# An antibody Fv against a DUF3052 protein, change by change

Let's begin with a phenylalanine. It sits in a loop just ahead of three consecutive aspartates, an oily ring beside a run of negative charge. It belongs to our target, a DUF3052 domain-containing protein from Actinomyces graevenitzii.

Here is the target: MSLNHDGTTSAATRLGFEAGQIIQEYYFDDDADMALRAQLEEALGNQLVDEDYADVVDGAIAWWREEDGGVDELTDLLVDVAANLDGEGLIWVFTPKARSAGAVSPIVVEEAAGNAGMHATSARQVSDAWSGVRISSRRK

And here is the starting antibody Fv: VH: EVQLQESGTELVKPGASVKISCKASGYTFTKHHMHWVKQRPEQGLEWIGYINPKRGRKKYNEKFKVKATLTADQSSSTAYMQLNSLTSEDSAVYFCKRETWPPGGTEYWGQGTTLTVSS VL: DIELTQSPSSLSASLGGKVTITCKASQDVFKRFGWYQHKPGKGPRLLIHYANKLLPGIPSRFRGSGSGRDYSFSISNLEGGDIATYYCLQYVVRWTFGGGTKLEIK

Predicted starting complex, target first:
């Protein structure tokens, strides 16, 4: 039996990830939320895998700022993300929160997801500095 | 196969500048930070800084902010470190290292560039 | 930015013995912490990452532990081949190496 943290620090549960999953991380840099990353890895029981990981993953997270590109560049990222998924996968695109430097509208993320054959399912604030858009893969 | 090929050994005069290169192959150059490390036999290892080749963003150890300048050329998949106003304290082996933390634990280091500053 | 205080700076120990090296960070490093071995004439060799995970090929007599700001490293059943300088490293984003611990075997 395994339980994530006693429900008090269930970052994986809040994001919809489960213990034992392999989650791939994209566009990591020094502005990422290090405490959120650590909480997620603790709940998964695995370290996040980097962009070079070539085997099947259960989902992905990406740290995306305005400087990283627009709809076309984010579409390209989501296509790359899809290449490693096994069937249905859960993806979160984290963006700096509204009105902060580098903020990206959820509408941009939604459009990129649609272009990549996926669909955005929800948006929420995931930490003090970061918002997130949840994306469901359409793989069968 | 991931490879980092550094420029060769340098013998230089005090006061000069040198530019050390690190040519990457076997992976997408823009997807990973490139770090630089100074190694001296009696003084150990010192982190110099990193560059994000995609965005050009750089961070330096404060001790090296004036001494070192990091650049990257996406078209040639090459990272560079320029060291200015050389003194004998700059004699060391300099490594580039691709960021591969934490998955896998595989290290990708350049072979090292030995710099000798002699009067 | 993040400072590492590595202790001791040198050690002398007997074959077959055990040594322990400690390293304290100035702030939480979230187990992004590793231990390097450096022998003269060779490049540094990573032994342990993520506080306690051995790299492939590293014998289990090398051990790491710790979390938050406080980390330790031990070598059991010391062999002559363990003569080296050992460094701690934090690698959250910006890196810091510890000052090193020279190990000699009597």
């Amino acid at each position: 039996m395994s339980l994530n943290h006693d429900g008090t620090t269930s970052a994986a549960t809040r994001l919809g990830f489960e213990a034992g999953q392999i989650i791939q991380e994209y566009y990591f840099d020094d502005d990422a939320d290090m405490a959120l990353r650590a909480q997620l890895e603790e709940a998964l029981g695995n370290q996040l895998v980097d962009e070079d990981y070539a085997d099947v993953v259960d989902g992905a997270i990406a740290w995306w700022r305005e400087e990283d590109g627009g709809v076309d560049e984010l579409t390209d990222l989501l296509v790359d993300v899809a290449a490693n998924l096994d069937g249905e996968g859960l993806i979160w695109v984290f963006t700096p929160k509204a009105r902060s430097a580098g903020a990206v509208s959820p509408i941009v993320v939604e459009e990129a997801a649609g272009n990549a054959g996926m669909h955005a399912t929800s948006a929420r604030q995931v930490s003090d500095a970061w918002s997130g858009v949840r994306i469901s893969s359409r793989r069968k | 196969e991931v490879q980092l090929q550094e420029s060769g050994t340098e013998l230089v005069k005090p006061g000069a500048s040198v530019k050390i290169s690190c040519k990457a192959s076997g992976y997408t150059f823009t997807k990973h930070h490139m770090h630089w490390v100074k190694q001296r036999p009696e003084q150990g290892l010192e982190w110099i800084g990193y560059i994000n080749p995609k965005r050009g963003r750089k961070k330096y150890n404060e001790k090296f902010k004036v001494k070192a300048t990091l650049t990257a050329d996406q078209s040639s998949s090459t990272a560079y470190m320029q060291l200015n106003s050389l003194t004998s304290e700059d004699s060391a082996v300099y490594f580039c290292k691709r960021e591969t933390w934490p998955p896998g634990g595989t290290e990708y280091w350049g072979q090292g560039t030995t710099l000798t500053v002699s009067s | 930015d993040i400072e590492l205080t590595q202790s001791p700076s040198s050690l002398s120990a007997s074959l077959g013995g055990k040594v322990t090296i400690t390293c304290k960070a100035s702030q939480d490093v979230f187990k992004r912490f590793g231990w390097y071995q450096h022998k003269p004439g060779k490049g540094p060799r990573l032994l342990i990452h993520y506080a306690n995970k051995l790299l492939p090929g590293i014998p289990s007599r090398f051990r790491g532990s710790g979390s938050g700001r406080d980390y330790s490293f031990s070598i059991s059943n010391l062999e002559g081949g363990d003569i080296a300088t050992y460094y701690c490293l934090q690698y959250v984003v910006r890196w810091t190496f510890g000052g090193g611990t020279k190990l000699e075997i009597k």

Every complex we discuss is modeled, and every binding outcome is predicted from those models rather than measured. Binder residues carry H: for the heavy chain or L: for the light, and target residues have no prefix. Numbering runs sequentially along each chain, following no antibody scheme.

At the start, CDR-H2 faces D29, D30 and E67, while H:K31 pairs with E51 and H:R98 with D52. H:P102 and L:Y50 rest against Q47, and L:R32 pairs with E41. Each variant is built on the best design so far, which we call the parent.

## L:V93D

In CDR-L3, L:V93 lies against F28, D30 and M34. The change is to aspartate. The predicted effect on the binder's hold: tighter, so this becomes the parent.

The aspartate only grazes M34, while L:R32 settles against A38 and E41, and L:H49 gains a hydrogen bond to Q47. The benefit may come from these adjustments, since the aspartate's own contacts don't explain it.

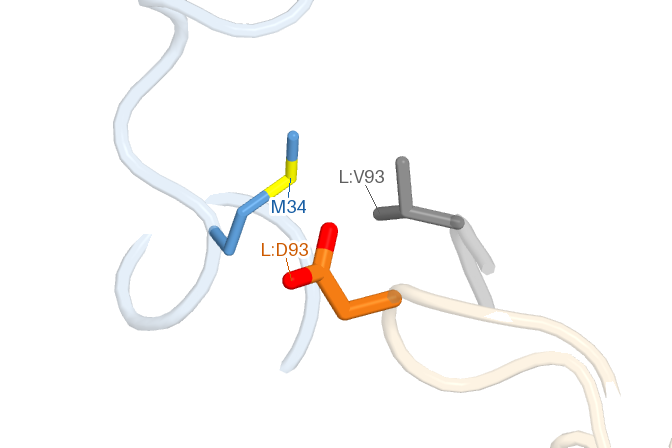
L:V93D beside M34, with the old binder laid onto the new pose, the old side chain gray, the new one orange and the target blue. Here and below, any dashes link polar atoms that lie close in one sampled model; a bond that most other predictions lack is treated as absent in the text.

## H:W101R

In CDR-H3, H:W101 hydrogen-bonds to D50 through its backbone. On this prediction, arginine here would make binding stronger, and we carry it forward.

The arginine keeps that bond, adds a salt bridge to E25 and lies along F28 and D50, despite the like charge of R37 nearby. A better fit may matter here as much as charge.

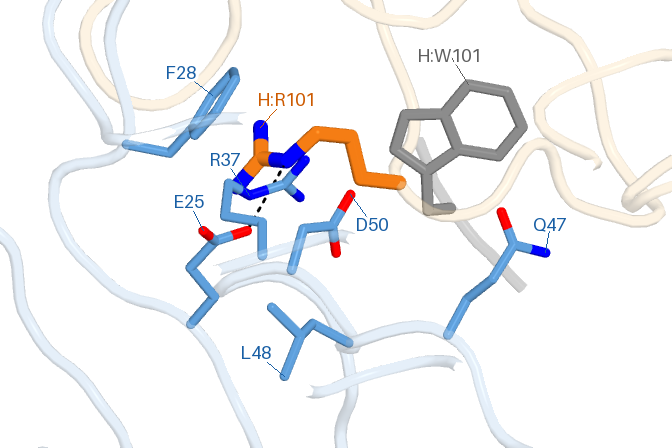
H:W101R among E25, F28, R37 and D50.

## H:H33F

H:H33, in CDR-H1, touches F28 and D29 and hydrogen-bonds to the latter. What we model is phenylalanine, and it appears to leave binding about the same. The parent stays.

The new ring keeps the packing without the hydrogen bond, and added packing elsewhere perhaps compensates.

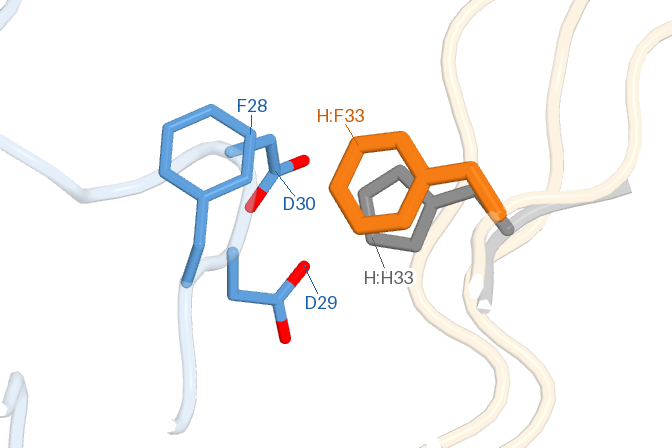
H:H33F beside F28, D29 and D30.

## L:N52S

L:N52, in CDR-L2, has no lasting contact with the target. The change is to serine. The predicted hold: neither tighter nor looser, so we keep the parent.

Serine doesn't engage the target either, which probably explains why this polar swap matters so little.

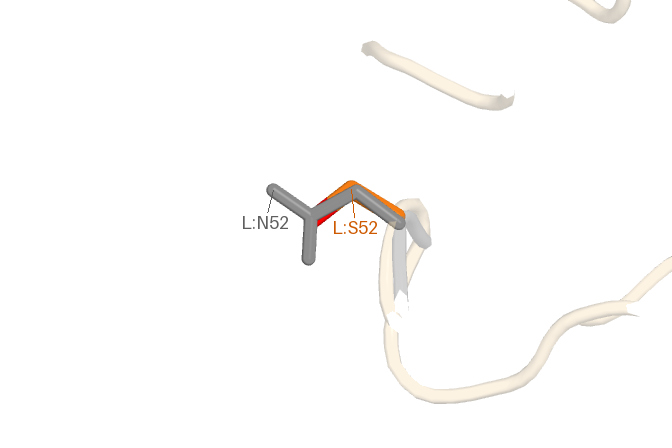
L:N52S, with no target residue near enough to draw.

## H:R101K

Now lysine replaces H:R101, which touches E25, F28 and D50. On this prediction, binding would be much weaker, and arginine stays.

Lysine forms a salt bridge with D50 and touches D52, but gives up E25, F28 and the backbone bonds to D50. Positive charge alone is apparently not enough.

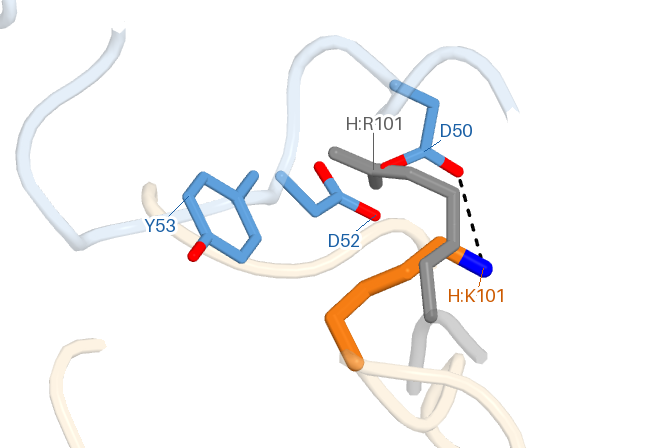
H:R101K near D50, D52 and Y53, with the old binder laid onto the new pose.

## H:E99Y + H:P103Y + L:F30E

In CDR-H3, H:E99 brushes F28 and D50, and H:P103 brushes Q47. In CDR-L1, L:F30 rests on A38. We model two tyrosines and a glutamate in their places, and they appear to impair binding severely. None is kept.

H:Y103 lies against Q47 and V49, but the other two make only glancing contact, and H:R101 loses F28 and a backbone bond to D50. The rings may crowd the loop, or glutamate may suit this acidic surface poorly; we can't separate the effects.

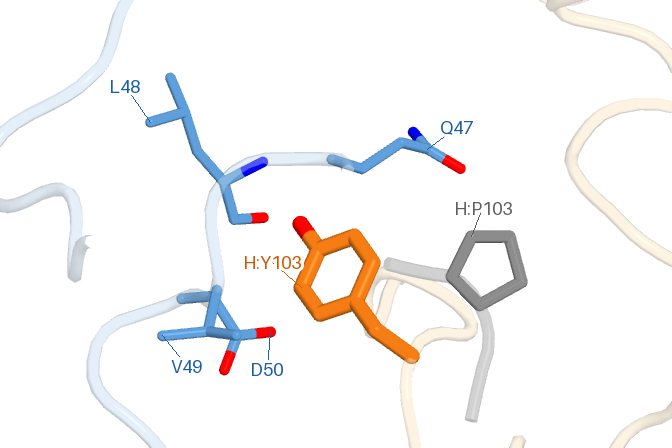
H:P103Y near Q47, V49 and D50, with the old binder laid onto the new pose.

## H:H33N + H:R98W + L:Y91T

H:H33 touches F28 and D29, H:R98 in CDR-H3 pairs with D52, and L:Y91 in CDR-L3 hydrogen-bonds to Q47. The changes are to asparagine, tryptophan and threonine. The predicted hold: far looser, so the parent stands.

The modeled binder has no reliable placement, leaving us no new contacts to read. Disturbing three polar anchors together may be too much.

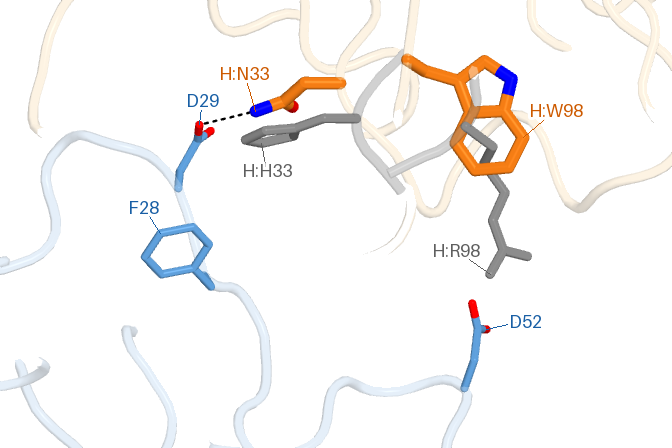
H:H33N + H:R98W with F28, D29 and D52.

## H:R98I + H:P102F + L:Y50N

H:R98 pairs with D52, its loop neighbor H:P102 touches Q47 and V49, and L:Y50 in CDR-L2 leans on Q47. On this prediction, isoleucine, phenylalanine and asparagine in their places would make binding weaker. We leave them behind.

H:F102 reaches V49 and Y53, but the salt bridge to D52 is gone and L:N50 scarcely meets Q47. The new packing seems not to repay the combined losses.

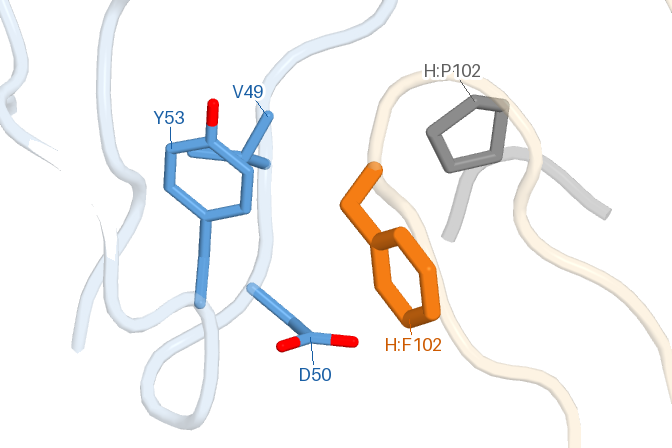
H:P102F near V49, D50 and Y53, with the old binder laid onto the new pose.

## H:R55I

H:R55, in CDR-H2, forms salt bridges with D29, E67 and D68 while lying against R65. What we model is isoleucine, and it appears to impair binding greatly. The parent is unchanged.

Isoleucine touches E67 but cannot pair with a carboxylate. Since this change comes alone, we can reasonably infer that the acidic cluster favors a positive partner.

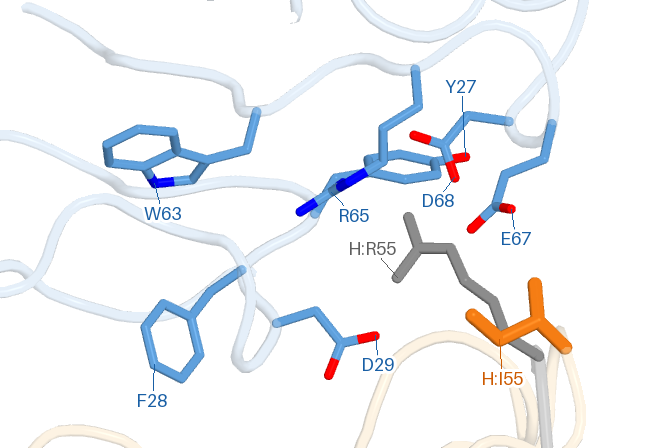
H:R55I among D29, R65, E67 and D68.

## L:D93G

In the current parent, L:D93 rests against M34. The change is to glycine. The predicted hold: looser, so aspartate stays.

Glycine hardly reaches M34, and contacts with F28 and Q47 drop away elsewhere. With aspartate ahead of both valine and glycine, its role may be to influence how the binder sits.

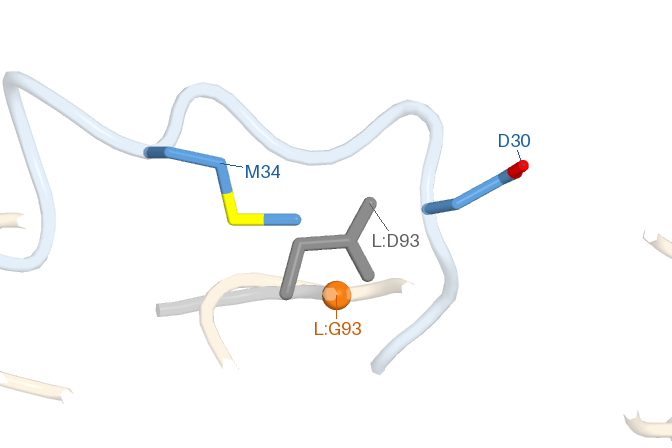
L:D93G beside D30 and M34.

## H:H32K + H:R55L + H:R101I

H:H32 in CDR-H1 touches D52, H:R55 pairs with its acidic cluster, and H:R101 meets E25, F28 and D50. On this prediction, substituting lysine, leucine and isoleucine would make binding far weaker. We keep the parent.

No trustworthy arrangement of the complex emerges. Losing the charge at H:55 is a plausible contributor, given H:R55I, but this variant doesn't isolate it.

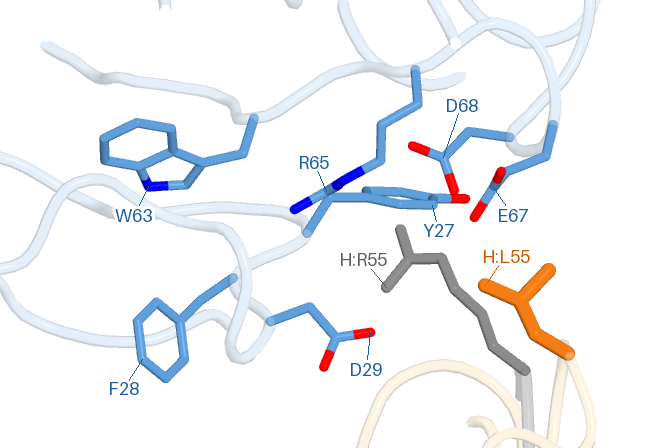
H:R55L with D29, R65, E67 and D68.

## H:R101L

Now H:R101 changes alone, with its contacts to E25, F28 and D50 in play. We model leucine, and it appears to leave binding essentially unaffected. Arginine remains in the parent.

Leucine makes just a backbone hydrogen bond to Q47, but H:P103 gains V49, L:R32 gains Q47, and L:Y50 bonds to the backbone of E41. So the E25 salt bridge seems dispensable when other contacts compensate.

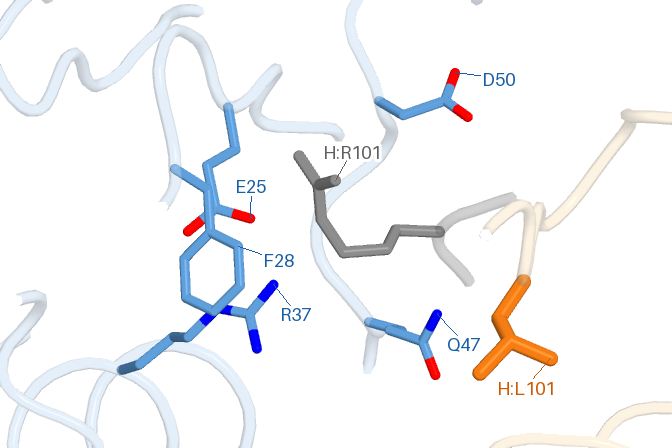
H:R101L among E25, F28, Q47 and D50.

## L:Y50L

L:Y50 lays its ring against Q47. The change is to leucine. The predicted hold: looser, and tyrosine stays.

Leucine still touches Q47, but L:Y91 loses its hydrogen bond there, H:P102 loses V49, and H:R101 loses a backbone bond to D50. The flat ring may help keep its neighbors in register.

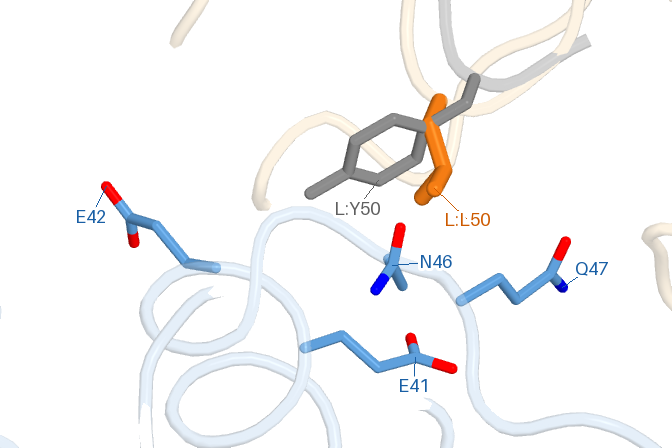
L:Y50L near E41, E42, N46 and Q47.

## H:R55K + H:G105I + L:V92L

H:R55 pairs with D29, E67 and D68, H:G105 in CDR-H3 has no stable contact, and L:V92 in CDR-L3 skims M34. On this prediction, lysine, isoleucine and leucine would make binding stronger. All three enter the parent.

The binder shifts. H:K55 keeps a salt bridge to D29, H:K54 takes up E67, and H:H33 trades its hydrogen bond from D29 to D30. H:I105 nestles against V49, D52 and Y53, while L:L92 makes no lasting contact. New packing with charge preserved is a plausible explanation, but the credit belongs to the set.

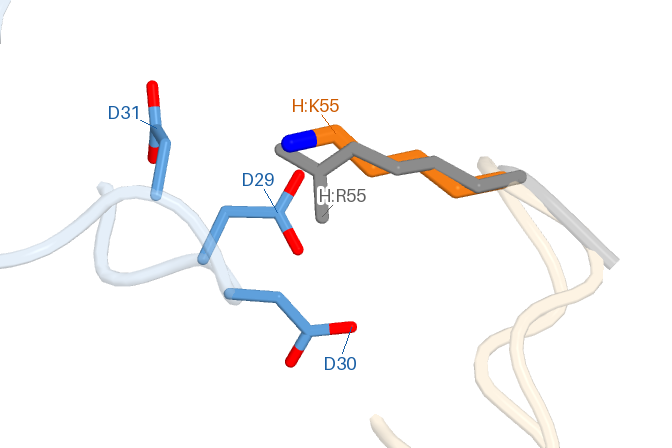
H:R55K beside D29, D30 and D31, with the old binder laid onto the new pose.

## H:T100R

H:T100, in CDR-H3, lightly touches D50 and D52. What we model is arginine, and it appears to impair binding badly. Threonine stays.

Despite the nearby acids, arginine finds no steady partner. The binder shifts again, and H:H33 and H:N52 lose their hydrogen bonds to D30. Perhaps the long side chain doesn't fit the parent's arrangement.

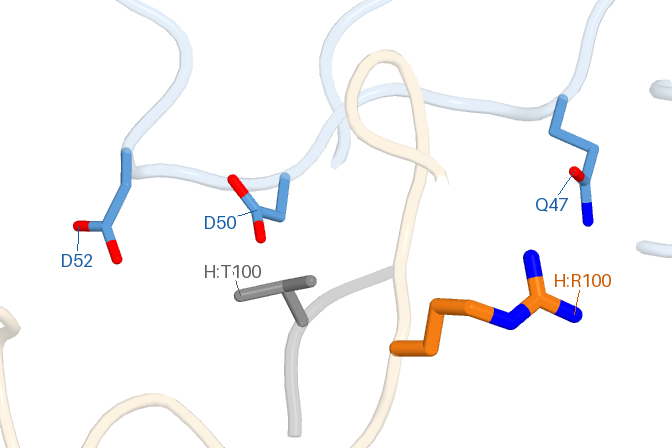
H:T100R near Q47, D50 and D52.

## H:H33N + H:K55R + H:R101W

H:H33 now bonds to D30, H:K55 pairs with D29, and H:R101 meets E25, F28 and D50. The changes bring in asparagine and restore the original arginine and tryptophan. The predicted hold: far looser, so the parent stands.

H:R55 pairs with D29, D31 and E67, and H:W101 packs broadly and hydrogen-bonds to E25. Yet H:N33 loses touch with the target, and H:I105 lets go of V49 and D52. Those losses may outweigh the gains, though we can't blame any one change.

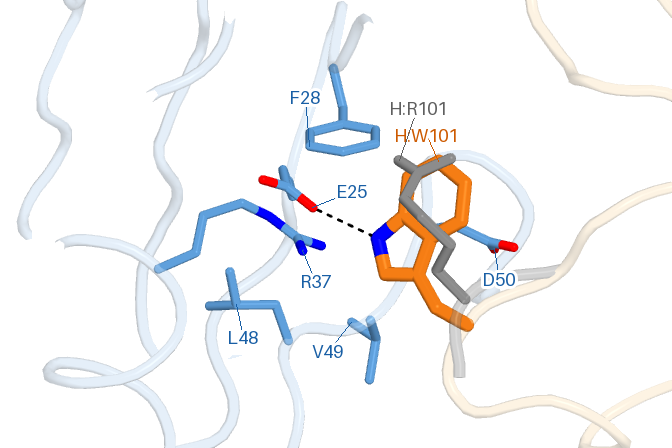
H:R101W among E25, F28, L48, V49 and D50.

## L:V93D + H:W101R + H:R55K + H:G105I + L:V92L

These five changes give the best design overall, with a confidently modeled interface and predicted binding far stronger than at the start.

Here is its sequence: VH: EVQLQESGTELVKPGASVKISCKASGYTFTKHHMHWVKQRPEQGLEWIGYINPKKGRKKYNEKFKVKATLTADQSSSTAYMQLNSLTSEDSAVYFCKRETRPPGITEYWGQGTTLTVSS VL: DIELTQSPSSLSASLGGKVTITCKASQDVFKRFGWYQHKPGKGPRLLIHYANKLLPGIPSRFRGSGSGRDYSFSISNLEGGDIATYYCLQYLDRWTFGGGTKLEIK

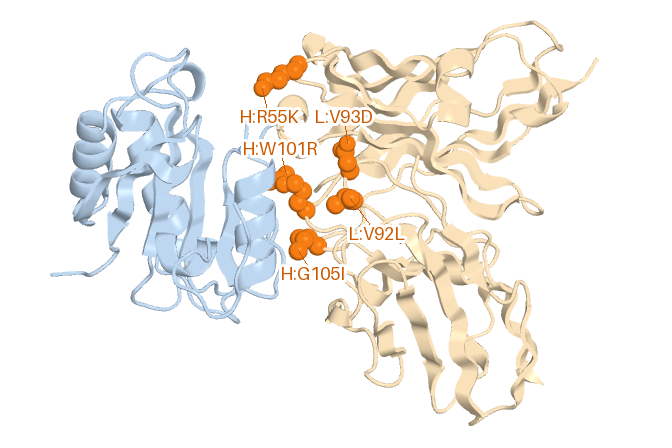
The whole final complex, with the target pale blue, the binder pale orange and side chains that differ from the start as orange spheres.

So what does this target want? The predictions favor positive side chains placed where they can meet its acids: H:K54, H:K55 and H:R57 around D29, D30 and E67, H:K31 at E51, H:R98 at D52, and L:R32 at E41. The case is clearest at H:55, where arginine and lysine both appear in leading designs and isoleucine costs dearly.

Along the loop from Q47 to Y53, they favor close packing, with tyrosine at L:50, supported in the final model by L:Y91, H:P102 and H:I105. At H:101, arginine or leucine serves better than lysine or tryptophan. H:33 accepts either ring tried, at least before the binder shifts, and L:93 prefers aspartate to valine or glycine.

They argue against stripping the charge from H:55, replacing several polar anchors at once, and putting arginine at H:100. Even on a surface this acidic, a positive charge seems to help only where the side chain also fits.